# Designing an antibody Fv against YjbR

The starting design is an antibody Fv modelled against the YjbR protein from Acidobacteriaceae. Nothing here has been made or tested: structures and binding effects alike are predictions.

Target sequence: MTNTEAIERFRRIALGLPGAAEGSHAGAADFRVNDRIFVTLAYAARNQGTLKLTLKQQADFLAERSDIFEAVHGGWGRMGMTLIRLDADEDILSGAITTAYRNVVSKAATKRRAAKK

Starting design: VH: DVQLQESGPSLVKPSQTLSLTCSVTGDSITSEFWSWIRKFPGNRLEYMGYVLNKENTFYNPSLKSRISITRDTSKNQYYLDLNSVTTEDTATYYCANWLLDYWGQGTLVTVSA VL: DIVLTQSPATLSVTPGNSVSLSCRASQSGFILLHWYQQKSHESPRLLIKYASESVSGIPSRFRGRGRGTRFRLSINSVETEDFGMYFCQQTYGGFTTFGGGTKLEIK

The predicted pose of the binder on its target:
């Protein structure tokens, strides 16, 4: 699989999720739900996608497949930003992208319901 | 507090369309994605699909073209239509949000001649 | 599609004892795995999210573990109110599937 093919697969999986839309930041594609980024292609030149994960999820993913996942270096990584190889098996890629997506949807719902109270 | 309530017929004849309504209170239906799930006799759960809007729906492939999930934002309701039912569609039907952390009470629908 | 296989199908336990329920996924991938309880005549209730994260209002005797394709729900010191059905659930590419369930019943 070429890097271009891997990028397009990442894009297709991200945009296949409910209400997902493509955006751009600093010249790189990002993917949003409710106008909040859940994954990006900022590291696509390195054959990596970027996932917004919780620290617990990051730790779990790294413990299972450190050959596929890597924490972003520095403060973003310490906040849960996690890299995934774009050439990972599709079920792993889809599961990881869906995890990041669900985090954003869940956080937005919690915030909206709290504001109504 | 988000609350969901299913309504519709409890008895449907084979070959007819099963039509159910989910009424949502405590939140706007436009703020989330909304699901239908059913539980068969024998306690097996089946995820049927979700809706956000006309362009953003998902249907379980096992239900193929028999299923339609739609919404009416002015009534804050969403709907299940299941065509050409058979006795194997007898189940308790639940509405729930996509996250599956809020569920309706469920409504038993029996498909019988 | 990802198939979730729960075992055992039925588990008989005396209140006060501890139990463990298993859920196995058919594929080696990352799975958003959640656990639900359903008592007779009630709707499913979320017990554990993301394999091991606690849910507000759920007793601490419910604990989840696992990664990869193998997951477990533990119930320490089972209480009479715990009897009922338990389901694992996952979402893959926007599609949700459930395990076949484990019935927890009094011995």
């Amino acid at each position: 699989m070429t890097n271009t093919e891997a990028i397009e697969r990442f894009r297709r999986i991200a945009l296949g999720l409910p209400g997902a839309a493509e955006g751009s930041h600093a010249g790189a594609a990002d993917f949003r739900v409710n106008d909040r980024i859940f994954v990006t292609l900022a590291y696509a030149a390195r054959n990596q996608g970027t996932l917004k994960l919780t620290l617990k999820q990051q730790a779990d993913f790294l413990a299972e497949r450190s050959d596929i996942f890597e924490a972003v270096h520095g403060g973003w990584g310490r906040m849960g930003m996690t890299l995934i190889r774009l050439d990972a098996d599709e079920d792993i890629l889809s599961g990881a992208i869906t995890t990041a997506y669900r985090n954003v949807v869940s956080k937005a719902a919690t915030k909206r319901r709290a504001a109504k109270k | 507090d988000v609350q969901l309530q299913e309504s519709g017929p409890s008895l449907v004849k084979p070959s007819q369309t099963l039509s159910l309504t989910c009424s949502v209170t405590g939140d706007s239906i436009t703020s989330e994605f909304w699901s239908w799930i059913r539980k068969f006799p024998g306690n097996r759960l089946e995820y049927m699909g979700y809706v956000l809007n006309k362009e953003n729906t998902f249907y379980n492939p096992s239900l193929k073209s028999r299923i339609s999930i739609t919404r009416d934002t002015s009534k804050n309701q969403y709907y299940l239509d299941l065509n050409s039912v058979t006795t194997e569609d007898t189940a308790t039907y639940y509405c729930a949000n996509w996250l599956l952390d809020y569920w309706g009470q469920g409504t038993l629908v029996t498909v019988s001649a | 599609d990802i198939v979730l296989t729960q075992s055992p199908a039925t588990l008989s336990v005396t209140p006060g004892n501890s139990v463990s329920l298993s859920c196995r996924a058919s594929q080696s991938g990352f799975i958003l795995l959640h656990w639900y309880q359903q008592k007779s005549h009630e709707s499913p209730r979320l017990l554990i999210k993301y394999a091991s994260e606690s849910v507000s209002g759920i007793p601490s005797r419910f604990r989840g573990r696992g990664r990869g394709t193998r997951f477990r729900l533990s119930i320490n010191s089972v209480e009479t109110e715990d009897f009922g059905m338990y389901f694992c659930q996952q979402t893959y590419g926007g599609f949700t599937t459930f395990g076949g369930g484990t019935k927890l019943e009094i011995k």

Binder residues carry the prefix H: (heavy chain) or L: (light chain) and are numbered sequentially along each chain. Unprefixed residues belong to the target.

The light chain lies across the target's helices, with L:F30 against a largely hydrophobic patch around F61, F69 and I92. Both chains converge on R102, while the heavy chain also covers the loop residue P18 and forms salt bridges with the basic tail. Each round modifies the reference, the best design so far.

## Round 1: L:50

Problem: What follows from the substitution Y to T at position L:50, in CDR-L2?

Solution: The variant is predicted to bind more weakly. Tyrosine packs against R102, whereas threonine only grazes Q57. An aromatic ring offers arginine a broad surface that the short threonine probably cannot replace. A new hydrogen bond from the H:G26 backbone to K116 does not compensate, and the starting design remains the reference.

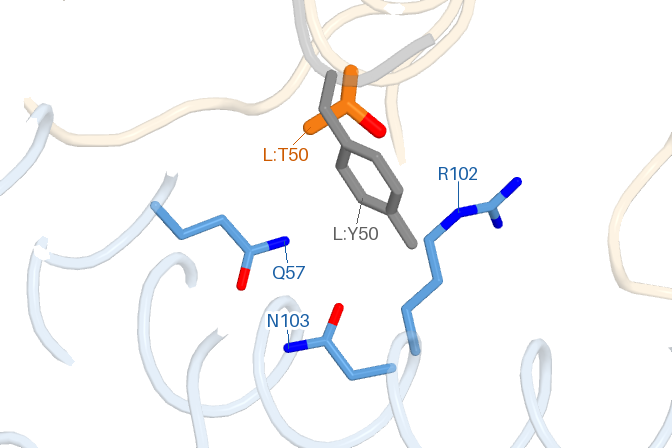
Y to T at position L:50 near Q57, R102 and N103, with the old side chain gray, the new one orange and target residues blue. Only one of the repeated predictions is pictured each time, with dashes for its possible hydrogen bonds; the text goes by what most predictions agree on, which may be fewer bonds.

## Round 2: H:99

Problem: How does the design respond to L to E at position H:99, in CDR-H3?

Solution: It is predicted to bind much more weakly, and the substitution is dropped. Leucine packs against R102, V105 and S106, and its backbone hydrogen-bonds to R102. The glutamate variant cannot be placed reliably on the target. Despite the nearby arginine, this site probably needs a nonpolar surface, since burying a carboxylate costs it favorable contact with water.

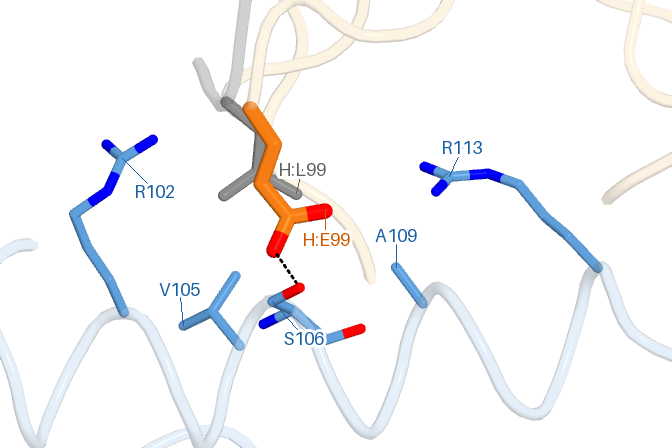
L to E at position H:99, with R102, V105 and S106.

## Round 3: H:27 and H:33

Problem: What happens when CDR-H1 takes both D to S at position H:27 and F to Y at position H:33?

Solution: The pair is predicted to bind far more weakly, so neither is kept. In the reference, H:D27 forms salt bridges with R112 and K116, and H:F33 rests on P18. The variant has no dependable pose. The lost charge or the added hydroxyl could be responsible, but this round cannot separate them.

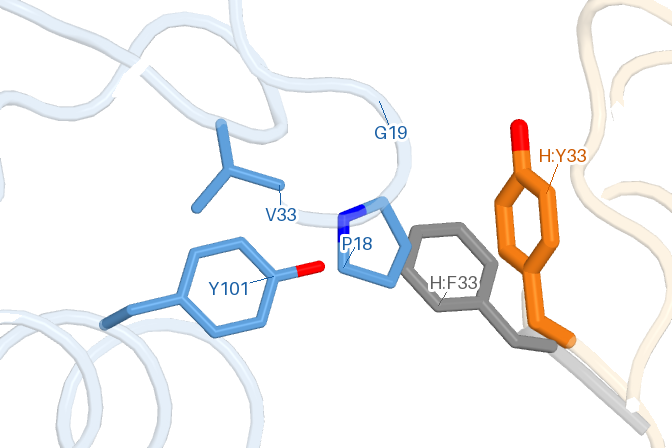
F to Y at position H:33 near P18, G19 and Y101, with the variant laid onto the earlier design's pose.

## Round 4: H:33

Problem: What is the effect of F to L at position H:33 alone?

Solution: The leucine variant is predicted to bind more tightly and becomes the reference. Both side chains pack against P18, so the contacts do not explain the gain. A smaller, more flexible hydrophobic group may simply fit the proline ring better.

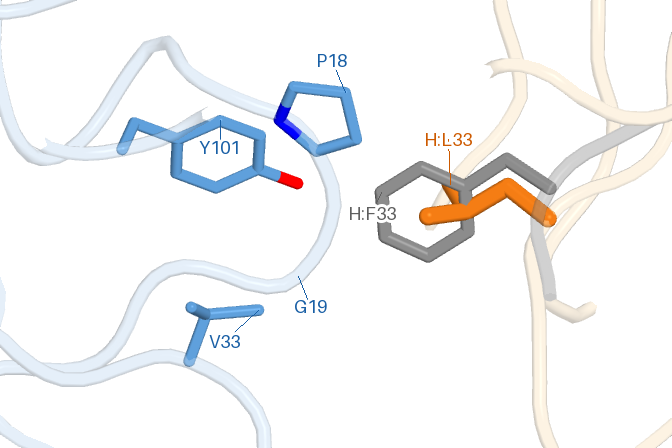
F to L at position H:33, with P18, G19 and Y101.

## Round 5: L:92

Problem: Where does Y to E at position L:92, in CDR-L3, lead?

Solution: It gives a design predicted to bind much more weakly, which is set aside. Tyrosine hydrogen-bonds to D91 and packs against D91 and S94. With glutamate, no reliable pose emerges. A plausible cause is repulsion, as the new negative charge would face D91, with E90 close by.

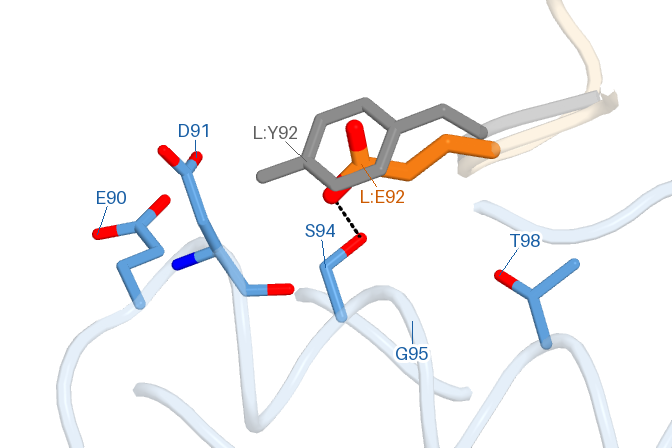
Y to E at position L:92, with E90, D91 and S94.

## Round 6: H:31 and L:31

Problem: How do S to G at position H:31 and I to L at position L:31, in each chain's first CDR, fare together?

Solution: Together they are predicted to bind more tightly, and both enter the reference. H:S31 packs against R112, while its glycine replacement makes a backbone hydrogen bond to N34. L:I31 has no persistent contact, but leucine, which branches farther from the backbone, reaches D60 and F61.

Around R102, H:W98 gains packing and L:H34 a hydrogen bond, while H:L99 loses its backbone bond. H:E32 and H:Y102 let go of R113. Neither substitution can be credited alone for this rearrangement.

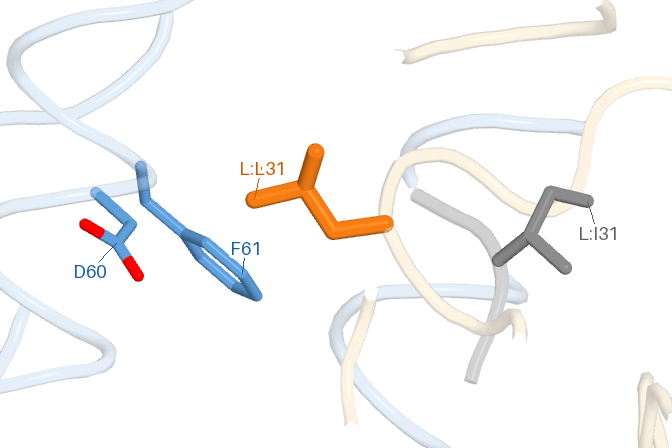
I to L at position L:31, with D60 and F61.

## Round 7: L:50

Problem: What does Y to G at position L:50 do?

Solution: This variant is predicted to bind far more weakly and is discarded. Tyrosine here packs against T99 and hydrogen-bonds to R102, while glycine holds no lasting contact. L:L32 picks up packing on those residues and L:S52 bonds to K56, but L:L31 leaves D60 and F61. As with threonine, the likely problem is losing a side chain large enough to support R102.

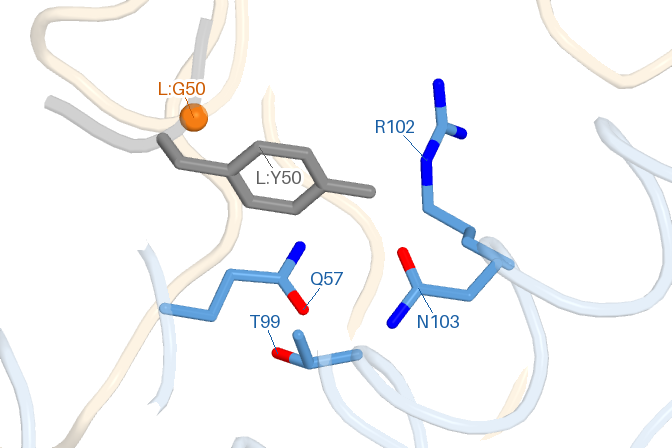
Y to G at position L:50, with Q57, T99, R102 and N103.

## Round 8: L:31

Problem: What comes of L to F at position L:31?

Solution: The design is predicted to bind about as tightly as before, so leucine stays. Phenylalanine keeps the packing on D60 and F61 and extends to E64. Elsewhere, H:V2 packs against R113, and H:D27 and H:E32 form salt bridges with it. These additions bring no net benefit, suggesting that leucine already covers the useful surface.

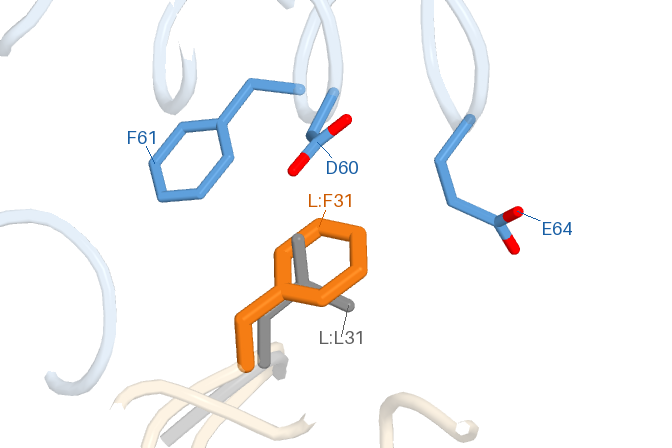
L to F at position L:31, with D60, F61 and E64.

## Round 9: L:52 and L:92

Problem: What results from combining S to R at position L:52, in CDR-L2, with Y to K at position L:92?

Solution: The combination is predicted to bind more tightly and becomes the reference. Serine only brushes K56 and D60, whereas the longer arginine packs against E64 and forms a salt bridge with it. Lysine gives up tyrosine's contacts with D91 and S94 and makes no stable ones here. Both substitutions bring positive charge toward acidic surfaces, which may explain the gain, though their separate shares are unknown.

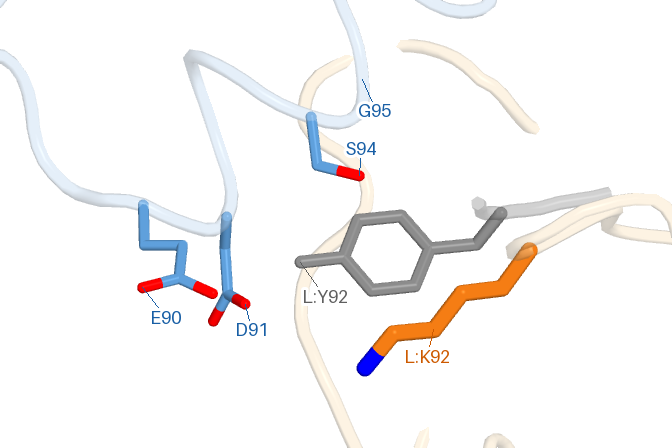
Y to K at position L:92, with E90, D91 and S94.

## Round 10: H:32 and H:99

Problem: How does the Fv fare with E to R at position H:32, in CDR-H1, plus L to V at position H:99?

Solution: It is predicted to bind much more weakly, and both substitutions are dropped. The Fv adopts a different pose. H:E32 has no regular partner in the reference, while arginine forms salt bridges with D89 and D91, packs against I92 and sits near the like-charged R65. Leucine's packing on R102, V105 and S106 disappears, and valine instead packs on D91 and bonds to it through its backbone. Either substitution could drive the shift, and the new salt bridges do not offset it.

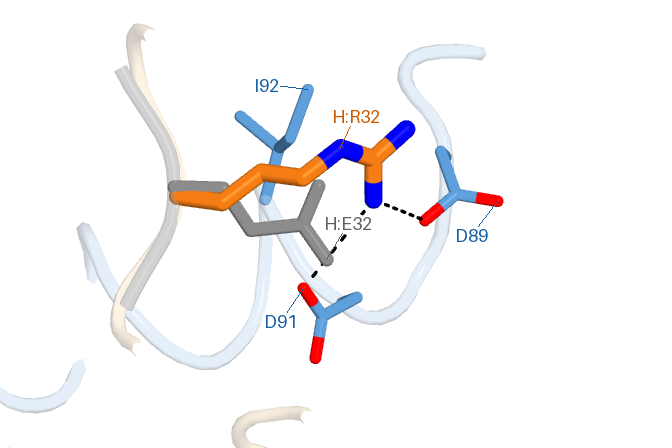
E to R at position H:32 near D89, D91 and I92, with the old binder laid onto the new pose.

## Round 11: L:31

Problem: What is the effect of L to M at position L:31?

Solution: Predicted binding is essentially unchanged, and leucine is retained. In this reference it packs against D60, F61 and E64, while methionine keeps D60 and F61. Along with the phenylalanine result, this suggests that the site accepts several hydrophobic shapes.

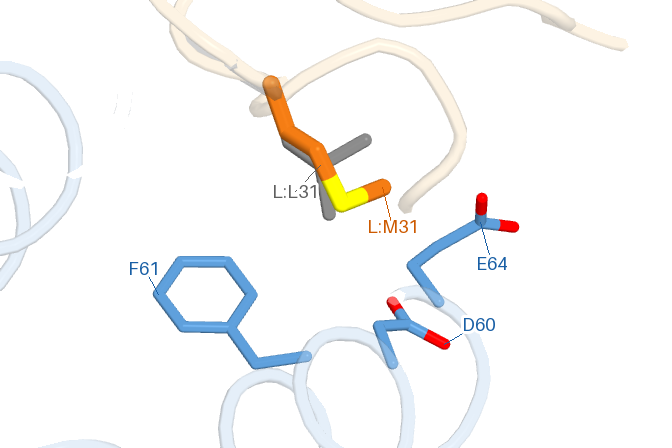
L to M at position L:31, with D60, F61 and E64.

## Round 12: H:27

Problem: What follows from D to Q at position H:27?

Solution: The variant is predicted to bind about equally well and is not carried forward. By now the aspartate has no consistent target contact, and glutamine merely skims R112. L:S28 gains a hydrogen bond to D91. The negative charge at H:27 appears dispensable in this reference.

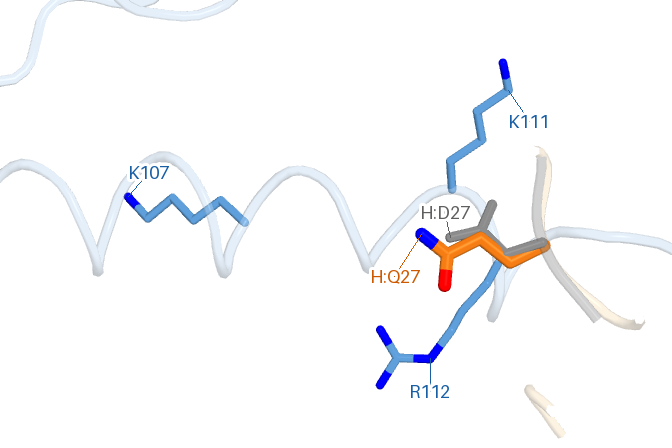
D to Q at position H:27, with K107, K111 and R112.

## Round 13: L:29 and L:93

Problem: What happens with G to Y at position L:29, in CDR-L1, and G to T at position L:93, in CDR-L3?

Solution: The pair is predicted to bind much like the reference, so both glycines stay. L:G29 lightly touches D91 and G95, whereas tyrosine packs against S94 and G95 and hydrogen-bonds to T98. Threonine loses the faint contact of L:G93 with G16, and L:L31 slips off D60. Gains and losses may cancel, or each may matter little.

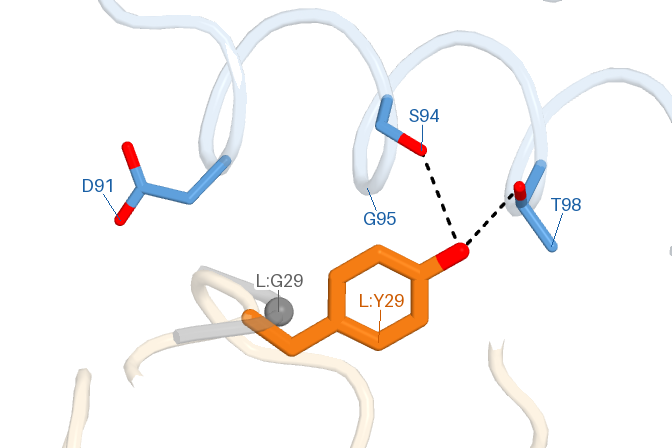
G to Y at position L:29, with D91, S94, G95 and T98.

## Round 14: H:50

Problem: How does Y to R at position H:50, in CDR-H2, affect the design?

Solution: The arginine variant is predicted to bind far more weakly, and tyrosine stays. Both residues pack against P18, and L:L31 loses its contact with D60, which hardly explains so large a drop. Proline often stacks well on aromatic rings and offers no partner for a positive charge, so arginine may be a poorer match.

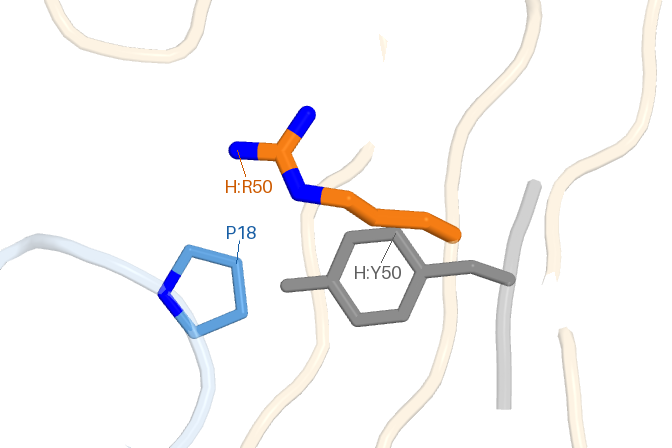
Y to R at position H:50, with P18.

## Round 15: L:91

Problem: What does T to D at position L:91, in CDR-L3, do?

Solution: With aspartate, the design is predicted to bind more tightly and becomes the reference. Threonine only just reaches T98 and R102, while aspartate packs against R102 and forms a salt bridge with it. This charge pairing probably drives the gain. H:E32 also gains packing on S106 and a hydrogen bond to the K107 backbone, and L:K92 settles against S94. H:L99 loses S106, and L:H34 loses its hydrogen bond to R102.

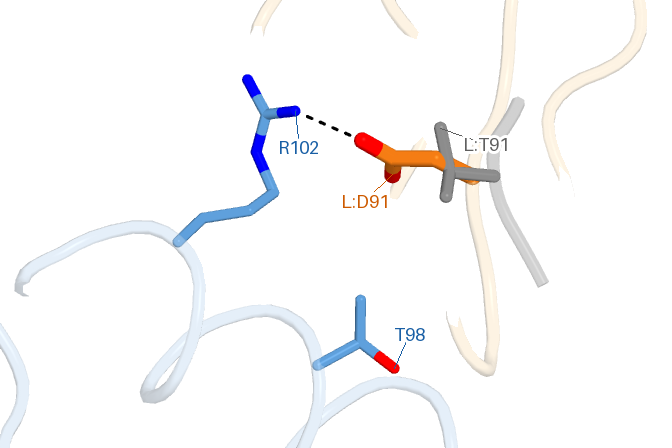
T to D at position L:91, with T98 and R102.

## The final design

The round 15 design is the best overall, with a confidently modelled interface, and is predicted to bind far more tightly than the start. It carries H:G31, H:L33, L:L31, L:R52, L:D91 and L:K92.

Final design: VH: DVQLQESGPSLVKPSQTLSLTCSVTGDSITGELWSWIRKFPGNRLEYMGYVLNKENTFYNPSLKSRISITRDTSKNQYYLDLNSVTTEDTATYYCANWLLDYWGQGTLVTVSA VL: DIVLTQSPATLSVTPGNSVSLSCRASQSGFLLLHWYQQKSHESPRLLIKYARESVSGIPSRFRGRGRGTRFRLSINSVETEDFGMYFCQQDKGGFTTFGGGTKLEIK

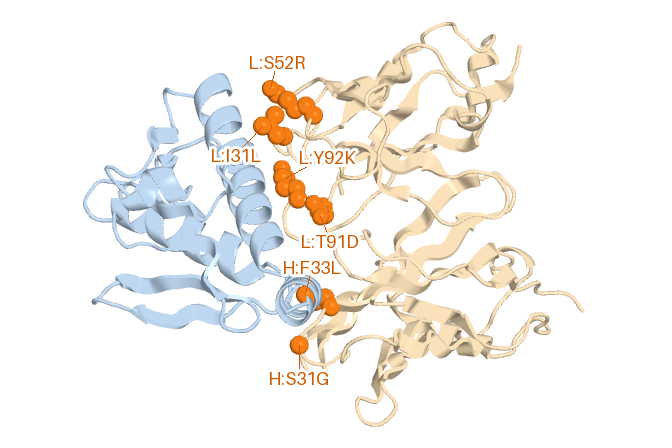
The final complex, with the target pale blue, the binder pale orange and side chains that differ from the start as orange spheres.

## What this target wants from a binder

The predictions favor surrounding R102 with complementary side chains: tyrosine at L:50, aspartate at L:91, and the nonpolar H:W98 and H:L99, which also cover V105. At P18 they favor leucine at H:33 and tyrosine at H:50. Around F61, the untested L:F30 keeps its packing, while L:31 accepts leucine, phenylalanine or methionine.

Positive side chains appear to suit the acidic residues: in the final model, L:R52 and the framework residue L:R67 pair with E64, and L:K92 pairs with the target's D91. The initial salt bridges to the basic tail appear unnecessary.

The predictions argue against small residues at L:50, glutamate at H:99 or L:92, and arginine at H:50. They also disfavor H:S27 combined with H:Y33, and H:R32 combined with H:V99. Charge seems to help where it meets an opposite charge without displacing nonpolar packing on V105 or P18.